# Reshaping a nanobody against a restriction endonuclease

The target was a restriction endonuclease from a Phycisphaerae bacterium, possibly a single domain of it: MLSFFNNIVQALYNQQLAASIWTDSVWSNIAALFANNVGLVGEQFLQHILTTAGVEGHIHGVPGQPGDGNIRGYPVEVKTARQGNHSPSFQHELGATPWGADYLAFLDISPTEVYLTLFPNIDEPTYTSSNPRFPLYPNKSITHRAQGAGHYKFDTNVAINNIKVASGNTLRITNETTPEQIRSYIDSVIPPIA

The starting binder was this nanobody: QVQLQESGGGLVQAGGSLRLSCVASGRNFFMAVAVWFRQAPGKERKFVAAIIGRRPFYAESVKGRFTISRDNAKNTVHLQMNSLKPEDTAVYYCHSYRGRTKQDYWGKGTQVTVSS

Co-folded model of the target and the binder:
Amino acid sequence: MLSFFNNIVQALYNQQLAASIWTDSVWSNIAALFANNVGLVGEQFLQHILTTAGVEGHIHGVPGQPGDGNIRGYPVEVKTARQGNHSPSFQHELGATPWGADYLAFLDISPTEVYLTLFPNIDEPTYTSSNPRFPLYPNKSITHRAQGAGHYKFDTNVAINNIKVASGNTLRITNETTPEQIRSYIDSVIPPIA
Amino acid sequence: QVQLQESGGGLVQAGGSLRLSCVASGRNFFMAVAVWFRQAPGKERKFVAAIIGRRPFYAESVKGRFTISRDNAKNTVHLQMNSLKPEDTAVYYCHSYRGRTKQDYWGKGTQVTVSS
Repeated sequence: MLSFFNNIVQALYNQQLAASIWTDSVWSNIAALFANNVGLVGEQFLQHILTTAGVEGHIHGVPGQPGDGNIRGYPVEVKTARQGNHSPSFQHELGATPWGADYLAFLDISPTEVYLTLFPNIDEPTYTSSNPRFPLYPNKSITHRAQGAGHYKFDTNVAINNIKVASGNTLRITNETTPEQIRSYIDSVIPPIA
Repeated sequence: QVQLQESGGGLVQAGGSLRLSCVASGRNFFMAVAVWFRQAPGKERKFVAAIIGRRPFYAESVKGRFTISRDNAKNTVHLQMNSLKPEDTAVYYCHSYRGRTKQDYWGKGTQVTVSS
């Protein structure tokens, strides 16, 4: 009885591995991390990014405190996503509005690349009659959903492409990325305190 | 404590140009979100242009004529208005919004008058 049960488990697990975009990635283990640990990867890497760029800030999620830290004295919320298996997109769930931060920091992880997007905390209805969406997530809005968890959710899939990186909205992070490139990106959204 | 101050309004002939400025002052306040609205006499306040982080947005009626820009070092946002028309006559208001606290900040406005 239980040998057959184990054979079913193993067969489905092997199918999952064969279909995974992560199988040949140098950081393939991120696909097996619990969601909280994926969040910690993003937070710890963002702290390393700030330190490397000489940018004042501290990123360390402390349960029960607003935001996940600060950059130059501004509270930030850090959201980390792994790429989905069937598209070059990243899904993020945001908490209740107003978010307890002045900025959102998105860490988006593909099998080969890491992306940083810094975005001011906004409330869509306040700012546009013709462009009611987050600029990084066209045709999406902050979506309120029924409780279960007591959260409001921004439910989006965002494709990152060379146009978004070239426009300076998103920083592509590679082994060639310099401290100056990181600092210039951060300065463009969260400038140094005068 | 946070204050926004517009400047650069005035009287100009149709086809002319003006450059509006909005300076934010206040402790620990960077104007990461800046919006220009305008209000003609007897009309509702209307969206003109916004800059959110690095991204500009424009009302359809001003696309190609107006350009919004930011000087982060001076905590200042500019609205370059070219090819002005009489229908651009309004009081222009600078607005910023802090999403964390849902606080609105408004300037007192600057008058723009475009004569035919």

Consider first the site, with each chain numbered sequentially. The binder's CDR1 lay against target Tyr74, Tyr103, Pro120 and Pro191. Its CDR2 reached target Ile122, Gly168, Asn169 and Ser188, while two CDR3 arginines formed salt bridges with target Asp102. All structures and binding outcomes here were computed, and none was measured.

## F57V/S96T/G99S

The first variant, F57V/S96T/G99S, ranked far lower than the start. Binder Phe57 had grazed target Pro135, Gly99 had brushed target Pro98 and Asn121, and Ser96 had no lasting partner. Such light contacts do not explain why the variant could not be placed reliably.

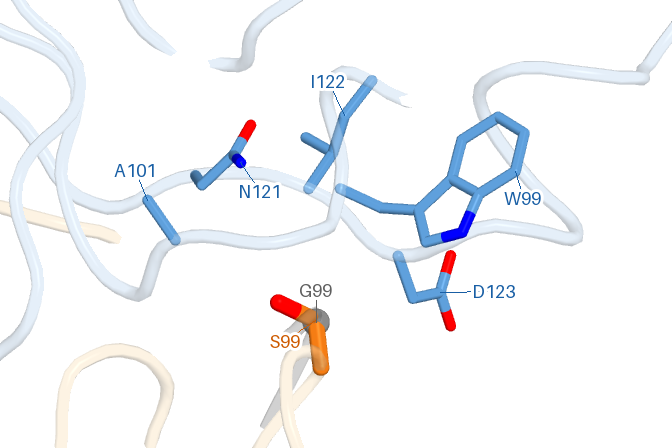
G99S near target Ala101 and Asn121, with the old side chain in gray, the new in orange and the target's residues in blue. Dashes in these pictures mark polar contacts in a single prediction; some don't hold up in repeat predictions, and the text doesn't count them.

## F29L/R100N

F29L/R100N was a much poorer predicted binder than the start. Binder Phe29 had only skimmed the target, whereas Arg100 had paired with target Asp102. No dependable complex emerged, and neither replacement could be blamed alone.

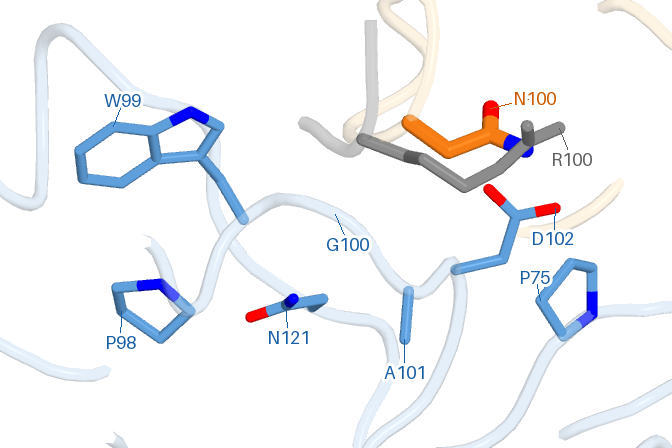
R100N beside target Pro75 and Asp102.

## I52W/R54Q/R55V

With I52W/R54Q/R55V, the modelled interface deteriorated sharply, leaving the binder's position uncertain. Its Ile52 had rested on target Ile122, and the two arginines on target Gly168, Asn169 and Ser188. Tryptophan may have been too bulky here.

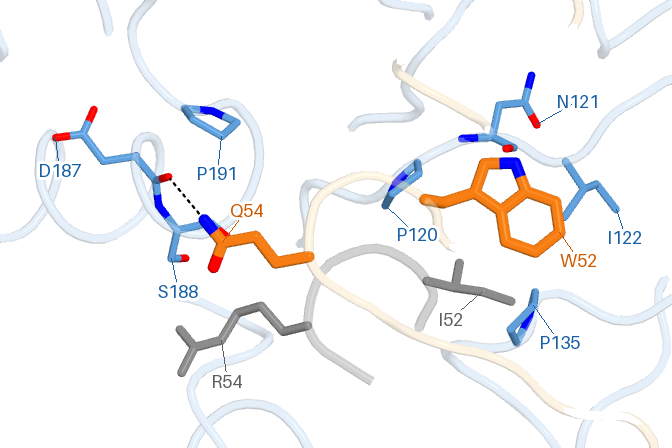
I52W/R54Q near target Pro120, Ile122 and Ser188.

## F29W/Y58I/R100K

F29W/Y58I/R100K ranked far below the start. Binder Phe29 and Tyr58 had made little or no contact. Lysine kept the charge that had faced target Asp102, but that did not secure a credible complex in this combination.

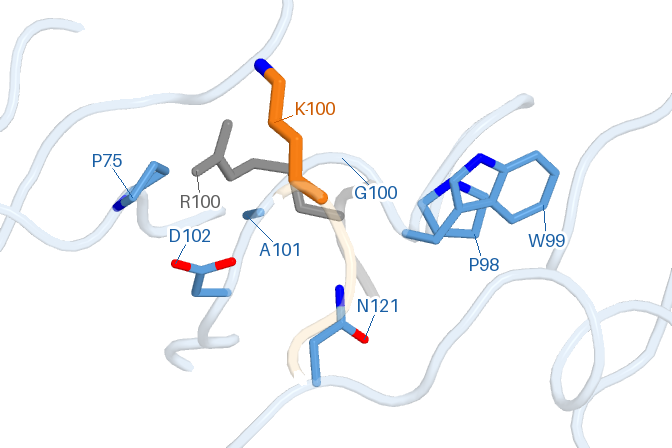
R100K beside target Ala101 and Asp102.

## N28G/F30H/R55F

N28G/F30H/R55F ranked higher and became the best design so far. Binder Arg55 had leaned only on target Asn169, while phenylalanine also reached Thr117 and Phe119, plausibly because a nonpolar ring suits that surface. Binder His30 kept its predecessor's contact with target Pro191 and traded packing against Tyr74 for a hydrogen bond to Tyr103. Binder position 28 stayed peripheral. All three replacements were carried forward, their separate contributions unknown.

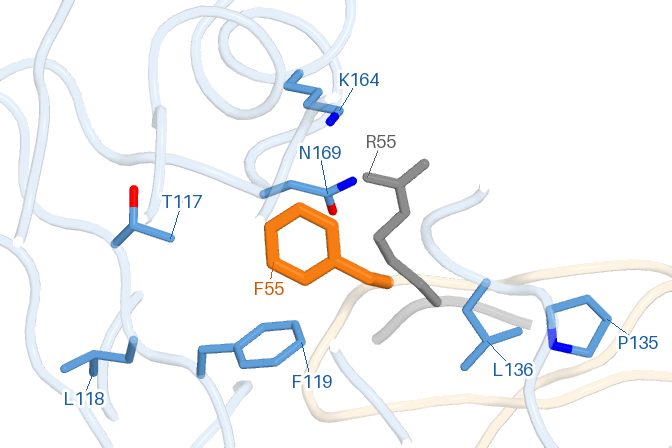
R55F among target Thr117, Phe119 and Asn169.

## A32T/Y97E/G99F

Added to that design, A32T/Y97E/G99F was expected to hurt badly, and gave no trustworthy structure. Binder Ala32 had nestled against target Tyr103 and Pro120, and Gly99 had shared a backbone hydrogen bond with target Asn121. Larger residues may have crowded both spots, and target Asp123 may have repelled the new glutamate.

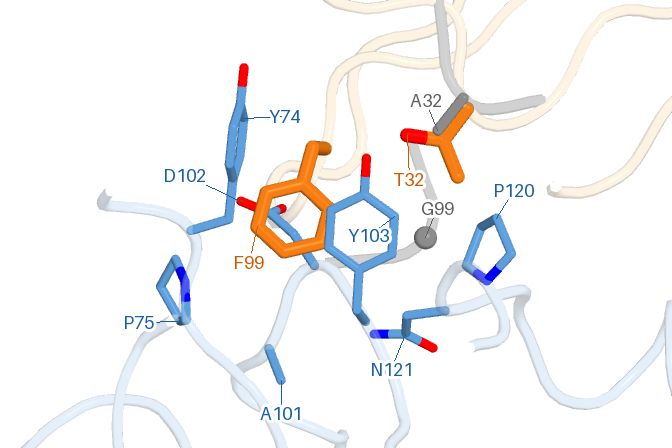
A32T/G99F overlaid on the earlier design's pose, near target Tyr103, Pro120 and Asn121.

## F55P/F57I/Y97N

F55P/F57I/Y97N ranked far below the best design so far, with no clear binding mode. It removed three aromatic rings, including binder Phe55 against target Phe119 and binder Phe57 against target Leu136. Lost hydrophobic packing was a plausible cause.

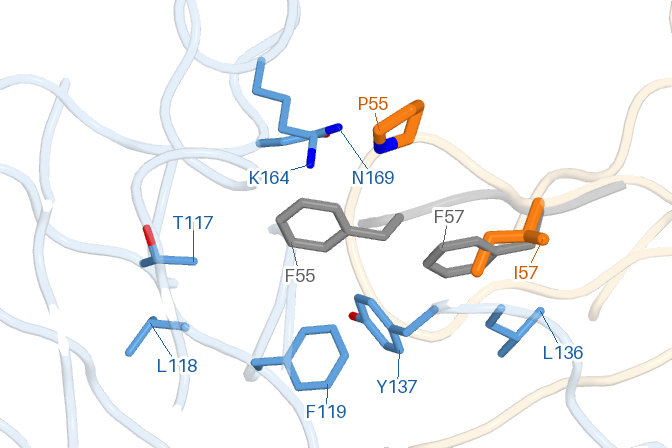
F55P/F57I superposed on the earlier design's pose, near target Phe119 and Leu136.

## A32S/F57I/Y97I

The modelled interface deteriorated greatly with A32S/F57I/Y97I, and the new contacts were unresolved. Serine put a hydroxyl where binder Ala32 had met target Tyr103 and Pro120, perhaps an unfavorable place for it, though the rings at binder positions 57 and 97 were also gone.

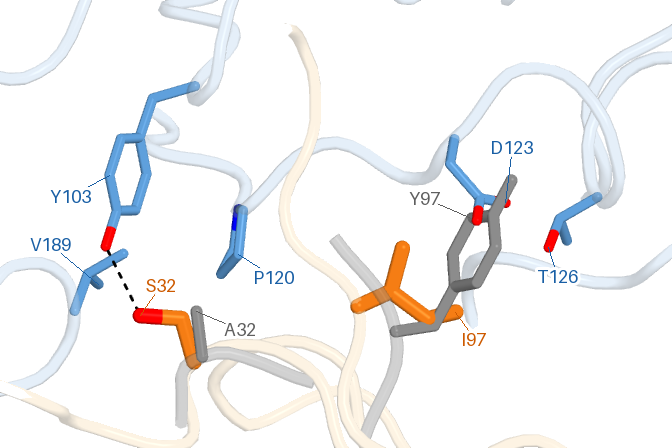
A32S/Y97I near target Tyr103, Pro120 and Asp123.

## I52E/G53M/F55L

I52E/G53M/F55L was a far poorer predicted binder and found no convincing placement. Binder Ile52 had sat among target Phe119, Pro120, Ile122 and Leu136. Burying a charge there was probably costly, although enlarging binder Gly53 or losing the Phe55 ring could also have mattered.

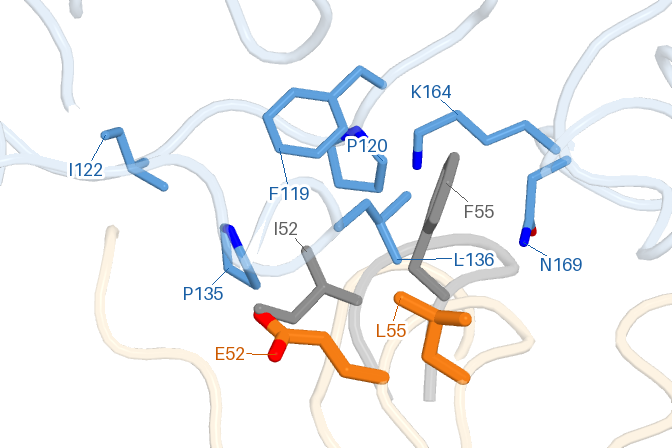
I52E/F55L beside target Phe119, Ile122 and Leu136.

## I52A/R98Q/R100L

I52A/R98Q/R100L ranked much lower, its orientation left in doubt. Alanine offered less to the hydrophobic patch around binder position 52, and both arginines that had paired with target Asp102 became neutral. Either loss might have been responsible.

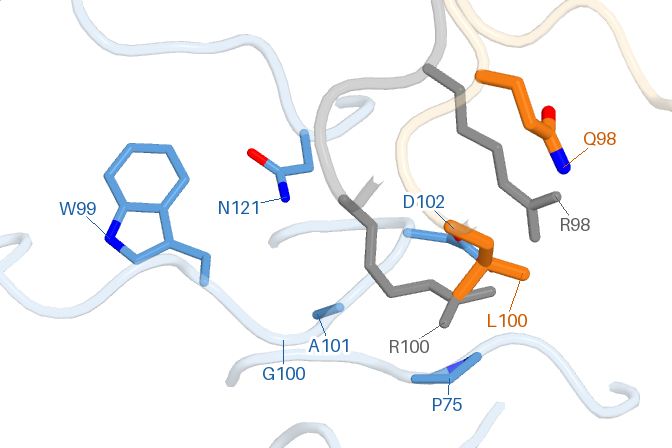
R98Q/R100L laid over the earlier design's pose, near target Ala101 and Asp102.

## R54L/P56I

With R54L/P56I, the modelled interface improved, and both replacements were kept. Binder Arg54 had hydrogen-bonded to target Ser188 and the backbone of Ser167 and Gly168. Leucine gave up those bonds but still lay against target Asn169, Tyr185, Ser188 and Val189, suggesting that nonpolar packing sufficed there. Binder Ile56 had no persistent contact, though removing proline may have altered the loop.

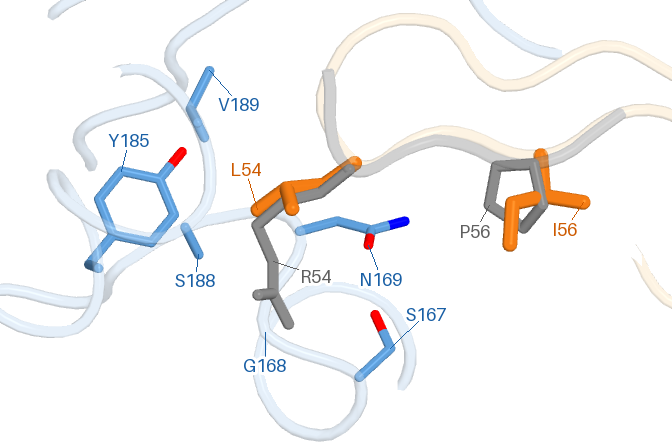
R54L/P56I near target Tyr185, Ser188 and Val189.

## H95F/Y97R/R100G

H95F/Y97R/R100G ranked lower than this updated design. Binder Arg97 formed a salt bridge with target Asp123 but lacked tyrosine's packing against Phe134, and binder position 95 lost touch with target Arg133. Binder Gly100 exchanged a salt bridge for backbone hydrogen bonds to target Ala101 and Asp102. The new polar links apparently did not repay the losses.

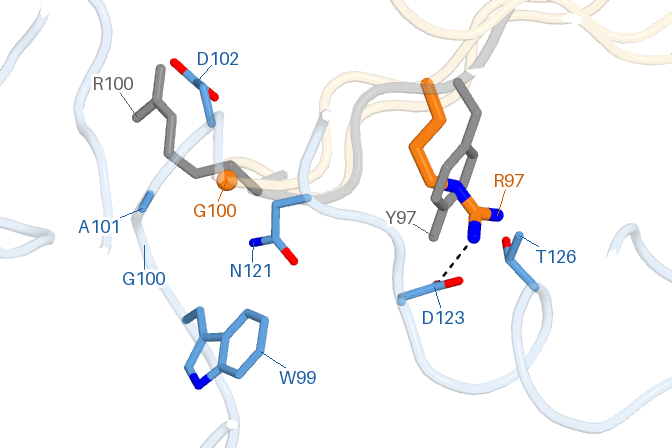
Y97R/R100G near target Asp102 and Asp123.

## F55Y/Y97G

F55Y/Y97G was expected to hurt severely. Binder Tyr55 kept the ring's contacts and added a hydrogen bond to the backbone of target Asn169. Binder Gly97, however, lost tyrosine's hold on target Asp123 and Phe134, and the nanobody shifted. That loss seemed the likelier cause, but it was not tested alone.

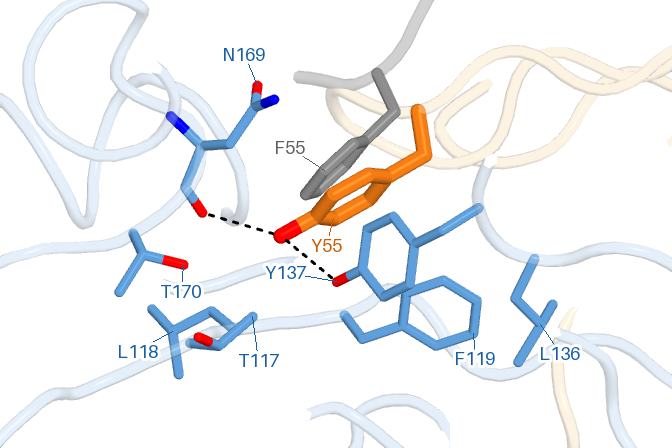
F55Y among target Thr117, Phe119 and Asn169.

## R100S/K102N/Q103K

R100S/K102N/Q103K was a better predicted binder and became the best design so far. Binder Ser100 replaced the salt bridge to target Asp102 with side-chain and backbone hydrogen bonds, and touched target Pro75. As the nanobody repositioned, its Gly99 backbone also bonded to that aspartate. Binder Asn102 stayed against target Pro98, and Lys103 had no regular partner. Arginine at binder position 100 was thus dispensable here, perhaps because Arg98 still supplied a salt bridge.

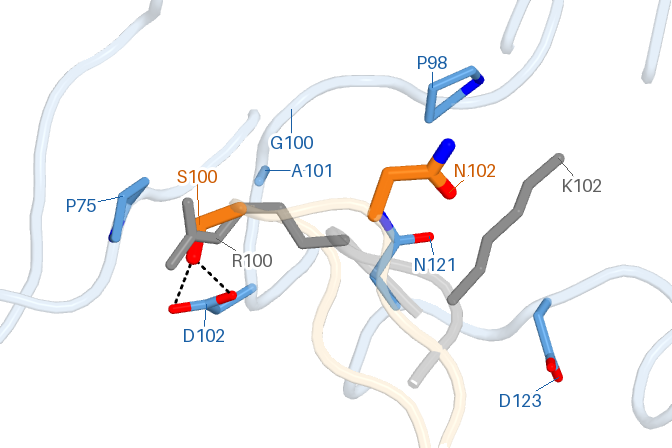
R100S/K102N near target Pro75, Pro98 and Asp102.

## H30M/F55M/G99H

H30M/F55M/G99H ranked far lower and yielded no reliable arrangement. Flexible methionines replaced binder rings that had rested on target Pro191 and Phe119, while histidine may have disturbed the backbone bond from binder Gly99 to target Asp102.

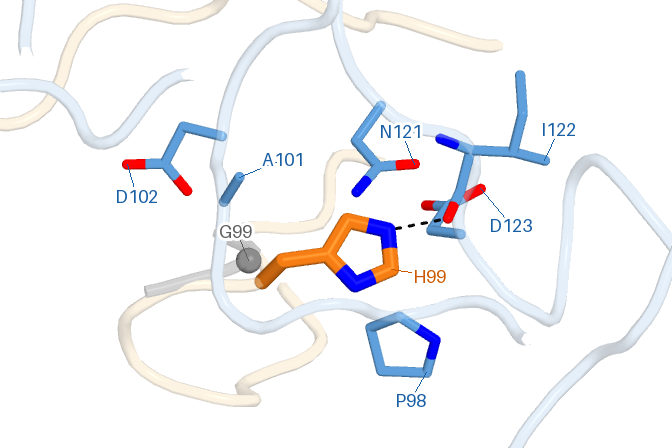
G99H near target Asp102 and Asn121.

## The final design and what the target favors

The overall best design carried N28G/F30H/R54L/R55F/P56I/R100S/K102N/Q103K. It ranked far above the start, with an interface predicted at moderate confidence.

Its sequence was: QVQLQESGGGLVQAGGSLRLSCVASGRGFHMAVAVWFRQAPGKERKFVAAIIGLFIFYAESVKGRFTISRDNAKNTVHLQMNSLKPEDTAVYYCHSYRGSTNKDYWGKGTQVTVSS

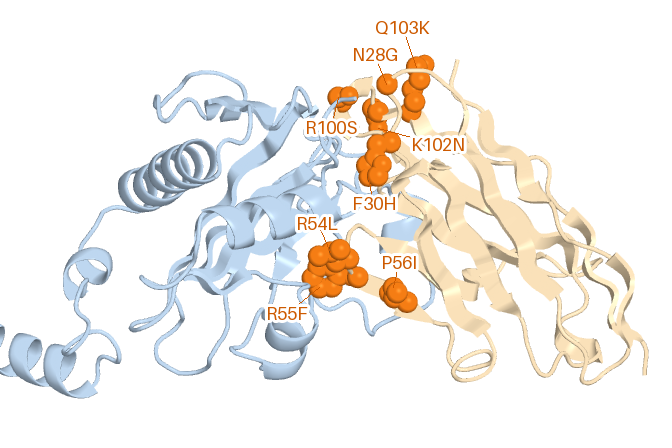
The final complex, with the target in pale blue, the binder in pale orange and side chains that differ from the start as orange spheres.

So what does this target want? Replacements always came in groups, so the answer is an inference. The predictions favor a hydrophobic CDR2: Ile52 against target Phe119, Pro120 and Ile122, Leu54 against target Tyr185 and Val189, Phe55 over target Thr117 and Phe119, and Phe57 beside target Phe134 and Pro135. In CDR3, they favor aromatic Tyr97 by target Asp123, with Arg98, Gly99 and Ser100 offering a positive charge and hydrogen bonds to target Asp102.

They also favor keeping binder Ala32 and Gly99 small, and avoiding charge or large size changes at binder position 52. Variants that gave up the rings at binder positions 55, 57 or 97 all ranked lower, even when they gained a polar contact.